# Side-chain recognition between a minibinder and a PA28 domain protein

The target is a proteasome activator PA28 C-terminal domain-containing protein from the fish group Euteleosteomorpha. Its sequence here may represent a single domain.

Target sequence: SSLQAPLDIPIPDPPSEEEVRRQARLTVARPIAPKCGFIVSNERIAQLLGLVKPEIFAFRETMVNVTCWIHHLIPKIEDGNDFGVAIQEKILERIAAVQKKMDELLPNINKYLSERGDAVAKASKETHVMNYRSLVHEKDRDMFQEARVILLDIRSLYTELYDVINKNLDKVTNPKGEEKSSMY

Starting minibinder, 91 residues: MSEKVVKLLFEAVDELIKKYKEKGKSSEESDANLIMLGFYIMGGNKMSAEYIDILIDDPEDRELLKKVADKNYSDEEKEKFLKELLKRLKN

This is the structural model for those sequences.
């Protein structure tokens, strides 16, 4: 659902020069937080990540059971017809590749949160340097794109598995079949 | 889940895609979501019931799919539920 929503997250505006001058006078009396205001959490990224994490866990659980089902059907290597076994192995390799991408995403979410926090702190401290505010936006954009790519990869994998299994159901469920599959 | 149940489940996913295409609800995304649901049901995912409620319009289709997703039913019972669902979809 929200996978198709465009990322439209504004970068907070810096304070005006007059506001900065006024607050500098107040800061001489007592140092306070930067005058551009606090850069809050990106609610659209937080909402997207809240959807992504359950999908990652659902995928992992689902793939464990699908993998077990496929392993249960891989025949012993006894005879010359291994075509169905090759299809099963290709499916399992594809699943493992997507699982590896997911294993990388979760630490990247933690890294994003930490690095965004650092970037916000720097943008708040150096209020006249727009590059620090732009960096916060770029980190949000990068995280959004990475999460979106992973969700699309998951959907693509399900579609690919569906096509493979439907076209070759007899070969997946009885992999010692006689016909070569057109898996491509 | 047995191979026979999986075969029937994929047939039901096919028929659901066809049904929603006739209603003008079909897109590459909506078809992929139904396929994903099929795999969630096959894998026994705990969120299957929630996704069934989101993706499936007809209450009777929802109920049959939830029974297929329910770990407490045997494969023979799930075959029965899927055959009933297929009759409804091919109606």

The site spans two helical stretches of the target, L51 to L73 and L152 to T173. It mixes aromatic and aliphatic surface, including V66, W69, Y158 and Y162, with charged groups such as E55, E61 and R155. The binder meets it mainly through helices 1 and 2.

All structures and binding effects described here come from computation, not experiment. Each design is made by substitution in the incumbent, the best binder so far, and is compared with it.

## S2N and E50K

With S2N and E50K, the design is predicted to bind better and becomes the incumbent. Loop residue 2 only grazes target W69 before and after, and residue 50 in helix 3 has no lasting partner. Binder F10 gains a backbone hydrogen bond to target Y162, but the substituted residues' own contacts do not explain the improvement.

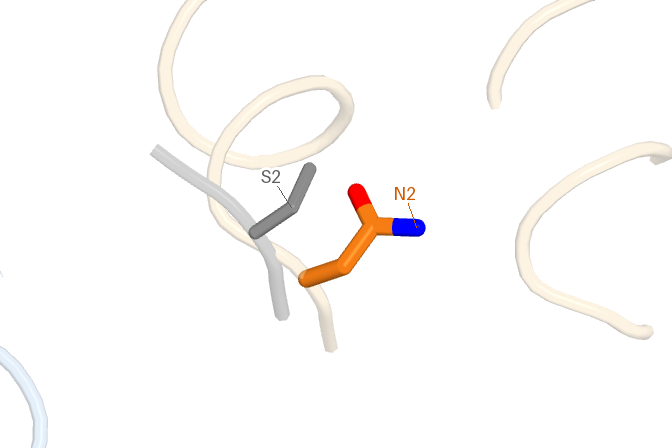
S2N, with the old side chain gray and the new one orange; target residues, blue in close-ups, are too distant to appear here. Here and below, any dashes link polar atoms that lie close in one sampled model; some don't hold up in repeat predictions, and the text doesn't count them.

## Y40I

Y40I reduces predicted binding. In helix 2, the tyrosine hydrogen-bonds to target E55 and rests against A58 and Y158, whereas isoleucine only brushes target T62 and Y158. A shorter, branched side chain without a hydroxyl probably cannot span this patch.

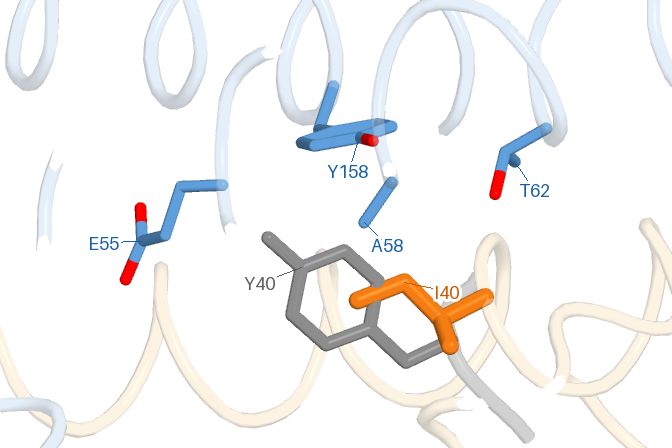
Y40I beside target E55, A58, T62 and Y158.

## D14E, A32G and Y40L

The combination of D14E, A32G and Y40L is predicted to bind worse. Leucine, like isoleucine, fails to reproduce the tyrosine's contacts. In helix 1, lengthening D14 to glutamate costs its hydrogen bond to target Y162, while residue 32 in helix 2 remains marginal to target R155 and T159. Any of these may contribute, including glycine's weak helix propensity.

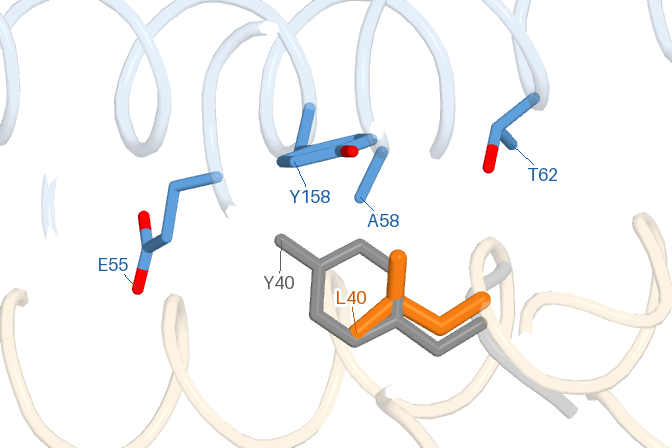
Y40L with target E55, A58, T62 and Y158.

## N2A, K7D and M47I

Predicted affinity falls sharply with N2A, K7D and M47I. In the incumbent, N2 skims target W69, K7 lies against target L169 and T173, and M47 meets target P54. The new design cannot be placed reliably, so its contacts are unknown. Replacing a long lysine with a short acid near target D170 is one possible cause.

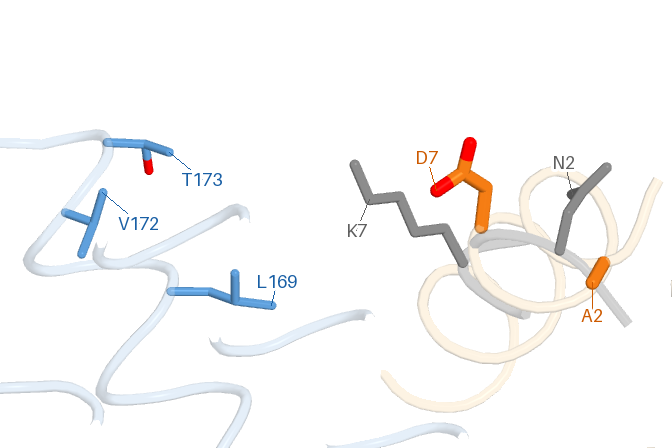
K7D and N2A, with target L169, V172 and T173.

## M47F

The M47F design is predicted to bind more weakly. Methionine in helix 3 fits against target P54, but phenylalanine hardly engages it, and binder F10 and V13 also lose contacts. A flexible chain seems to suit the proline's surface better than a rigid ring.

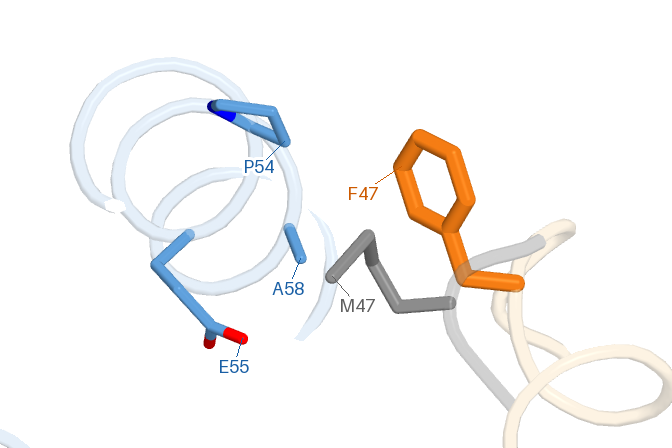
M47F near target P54, E55 and A58.

## E3K

E3K improves predicted binding and is carried forward. Near the start of helix 1, glutamate lies against target W69; lysine instead reaches target L73 and T173 and hydrogen-bonds to the T173 backbone. Binder K7 also gains a hydrogen bond to T173, and binder A32 settles against target R155. Lysine's methylene chain and terminal donor plausibly help secure this end of the helix.

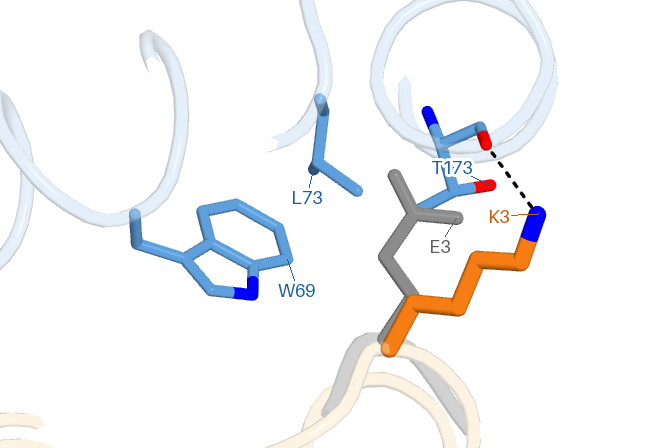
E3K, with the old binder overlaid on the new pose, beside target W69, L73 and T173.

## K4E, V6L and G43A

Together, K4E, V6L and G43A lower predicted affinity. Residue 4 makes no persistent contact, and residue 6 stays against target W69. In helix 2, alanine trades glycine's backbone hydrogen bond to target N65 for packing against T62 and N65. Helix 1 loses hydrogen bonds to target T173 and N166, suggesting that added bulk disturbs the fit, though no single substitution can be blamed.

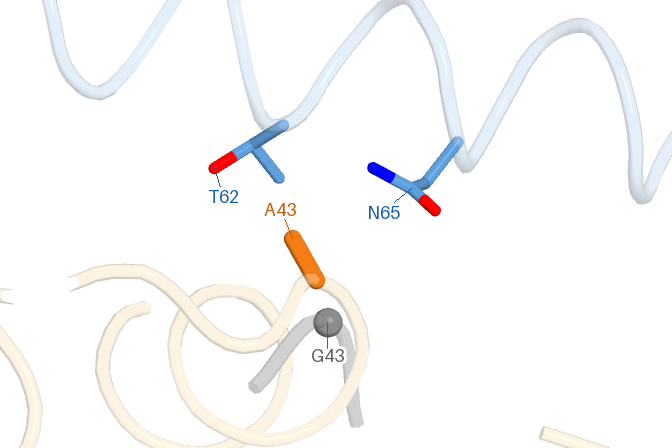
G43A beside target T62 and N65.

## F10M, Y40F and N45Y

The design carrying F10M, Y40F and N45Y is predicted to bind far worse. F10 in helix 1 spans target Y162, I165 and L169, but methionine keeps only the packing with Y162. F40 retains target A58 and adds T62, while loop residue 45 exchanges its hydrogen bond to target E61 for packing. The binder shifts on the site, perhaps because it loses a ring in one place and must accommodate another elsewhere.

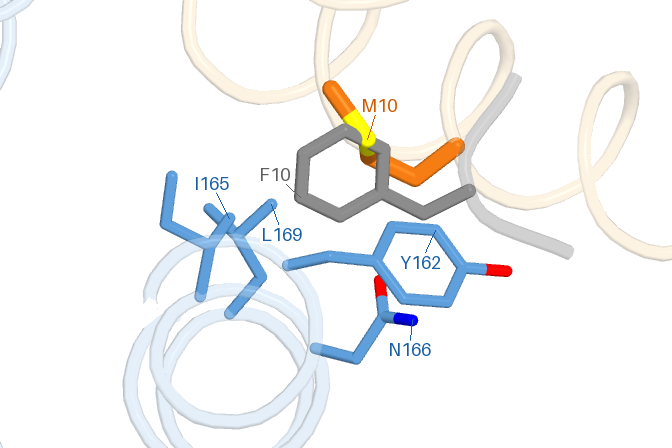
F10M among target Y162, I165, N166 and L169.

## M42V

Predicted binding is greatly reduced by M42V. Methionine extends from helix 2 to target W69, whereas valine makes only glancing contact with target V66. The binder shifts and helix 1 loses contacts, although binder E29 gains a salt bridge to target R155. Methionine's reach to the tryptophan appears important for seating the binder.

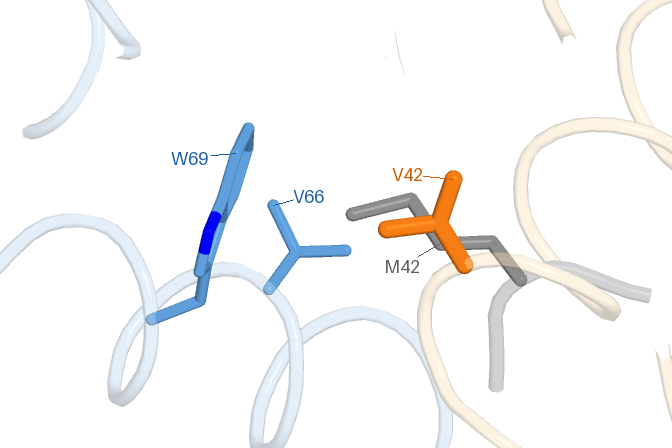
M42V with target V66 and W69.

## S30E and G43A

Pairing S30E with G43A gives a design predicted to bind worse. Residue 30 in helix 2 has no stable target partner in either form. A43 again replaces the backbone hydrogen bond to target N65 with packing, and hydrogen bonds to target T173 again disappear. The repetition suggests that even a methyl group crowds this spot, although G43A is not isolated.

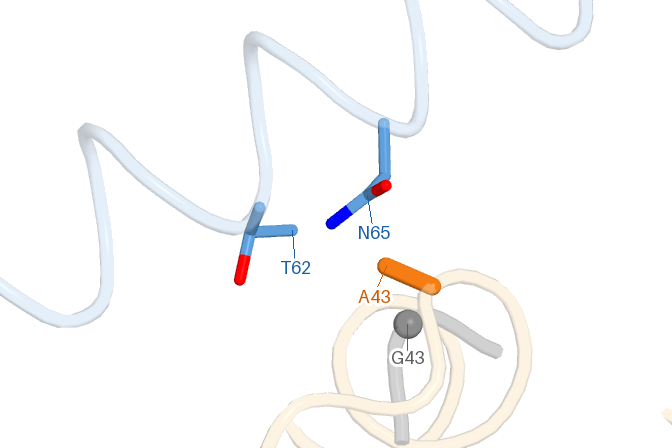
G43A and target residues T62 and N65.

## V6L

On its own, V6L is predicted to bind much more weakly. Both side chains contact target W69, but with leucine, binder K7, F10 and D14 lose hydrogen bonds to target T173, Y162 and N166, respectively. The longer side chain may push helix 1 out of alignment. The penalty exceeds that of the earlier combination containing V6L, so these effects do not seem simply additive.

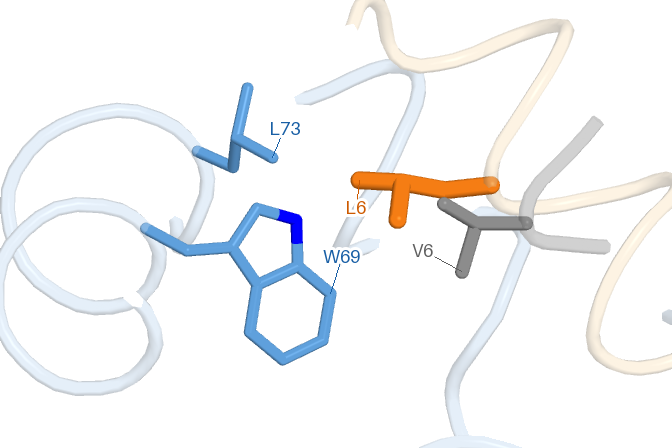
V6L beside target W69 and L73.

## K3S, E29I and K50Q

Predicted affinity rises with K3S, E29I and K50Q, and all three enter the incumbent. Serine stays against target T173 but gives up lysine's hydrogen bond and its contact with target L73. In helix 2, E29 only skirts target R155, whereas I29 packs against target L152. Residue 50 remains unengaged, and binder M36 gains contact with target E55. The new aliphatic pairing is a plausible source of the gain, but its share cannot be separated.

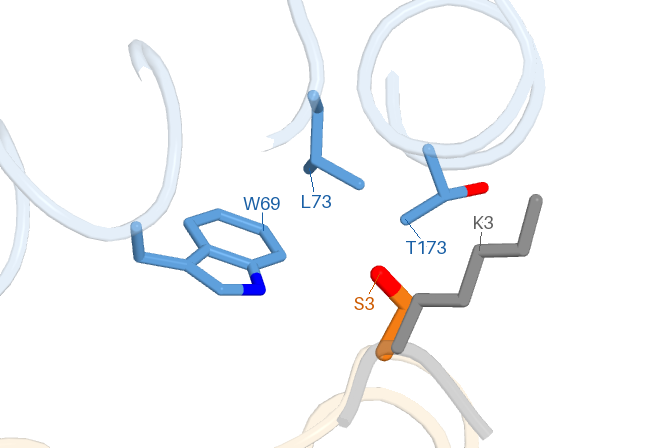
K3S near target W69, L73 and T173.

## N33D and M36E

With N33D and M36E in helix 2, predicted binding is strongly reduced. N33's hydrogen bond to target R155 becomes a salt bridge, and E36 also pairs with that arginine. However, M36 lies across target E55, R155 and Y158, so its replacement puts a carboxylate beside E55. Repulsion and the cost of burying charge probably outweigh the salt bridges.

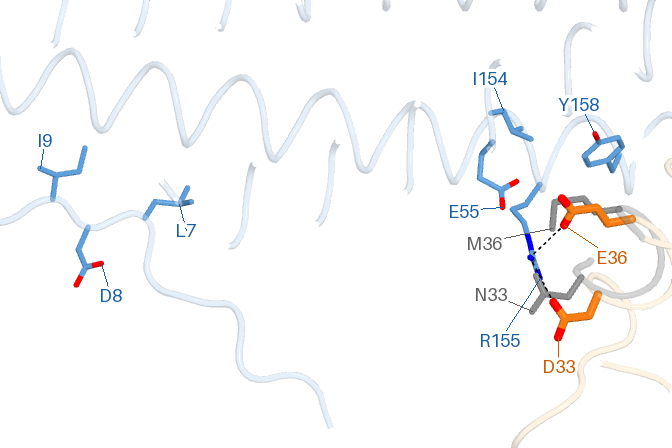
M36E and N33D with target residues including E55, I154, R155 and Y158.

## F39I

F39I causes a large fall in predicted affinity. From helix 2, phenylalanine bridges both stretches of the site, touching target T62, V66, Y158, L161 and Y162. Isoleucine keeps only the tyrosines. Hydrophobicity alone appears insufficient without the ring's length and breadth.

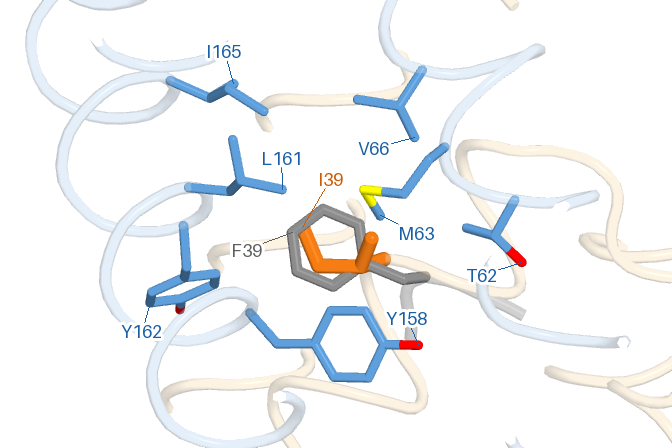
F39I among target residues including T62, V66, Y158, L161 and Y162.

## D14R, M36L and Y40F

The D14R, M36L and Y40F design is predicted to bind much worse. D14 hydrogen-bonds to target Y162 and N166, while arginine makes only a backbone bond to Y162. L36 loses methionine's contact with target E55, and F40 adds packing with target Y158. The losses at 14 and 36 are plausible causes, though the individual effects are unresolved.

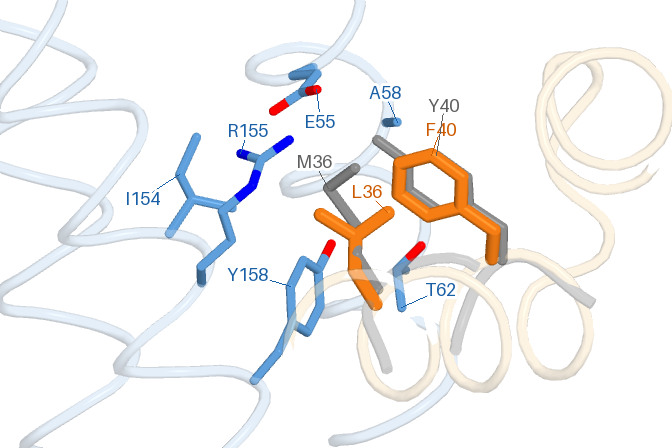
M36L and Y40F with target E55, A58, T62, I154, R155 and Y158.

## S27Y and S30T

Predicted binding is reduced with S27Y and S30T. Neither the loop position 27 nor the helical position 30 holds a consistent target contact, before or after. Binder M36 loses its packing against target E55, but the contacts offer no direct explanation.

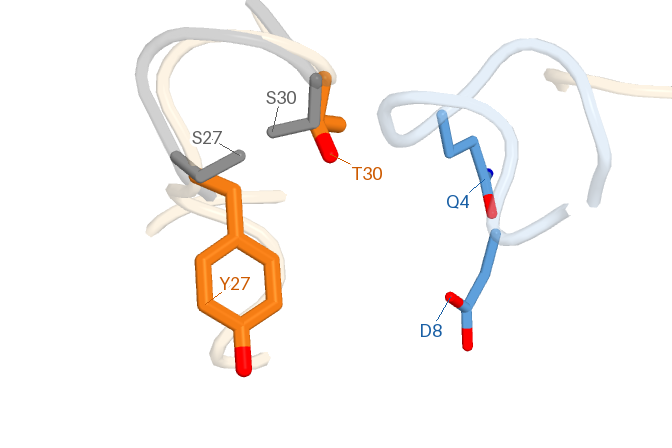
S30T and S27Y with target Q4 and D8.

## S3V and A32N

With S3V and A32N, predicted affinity falls steeply. Residue 3 changes partner from target T173 to L169. N32 keeps alanine's packing against target R155 and adds hydrogen bonds to that residue's backbone and to target T159. Meanwhile, binder D14, I29 and I35 lose contacts with target N166, L152 and T159, respectively. The new interactions may come at the expense of the surrounding fit.

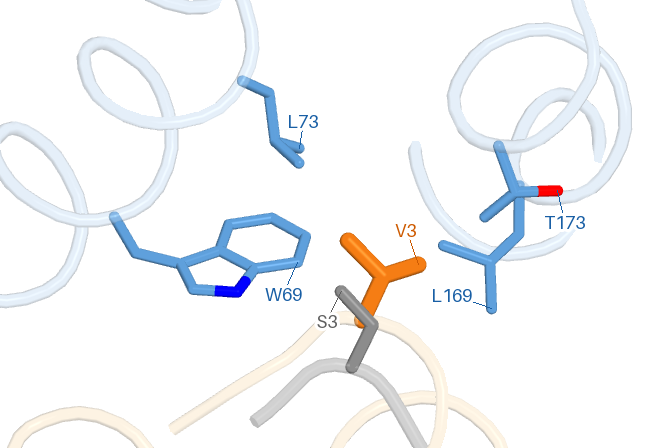
S3V near target W69, L73, L169 and T173.

## The resulting design

The best design is the one produced by K3S, E29I and K50Q. It differs from the start by S2N, E3S, E29I and E50Q and is predicted to bind far more tightly, with a confidently modelled interface.

Final sequence: MNSKVVKLLFEAVDELIKKYKEKGKSSEISDANLIMLGFYIMGGNKMSAQYIDILIDDPEDRELLKKVADKNYSDEEKEKFLKELLKRLKN

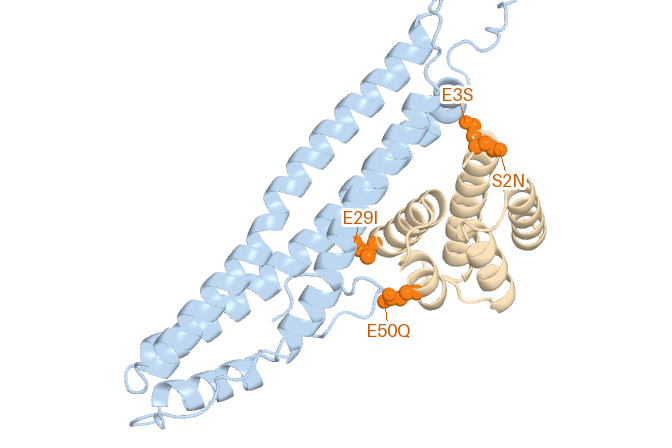
The whole final complex, with the target pale blue, the binder pale orange and side chains that differ from the start as orange spheres.

## What this target asks of a binder

The predictions favor preserving the hydrophobic centre and adjusting its edges. Single substitutions support a broad ring at binder F39, a compact V6 and a long M42 against target W69, a flexible M47 against target P54, and tyrosine over isoleucine at binder position 40.

Combined substitutions give less direct support for an aromatic F10, a short hydrogen-bond acceptor at D14, a small A32, an uncharged M36, glycine at 43 and a polar N45. At the edges, the favored design places I29 against target L152 and S3 against target T173, while K7 hydrogen-bonds to T173 and forms a salt bridge with target D170.

The predictions disfavor shortening the central hydrophobic side chains, enlarging closely fitted small ones, and placing an acid beside target E55. An added hydrogen bond or salt bridge does not ensure better predicted binding when the existing fit suffers.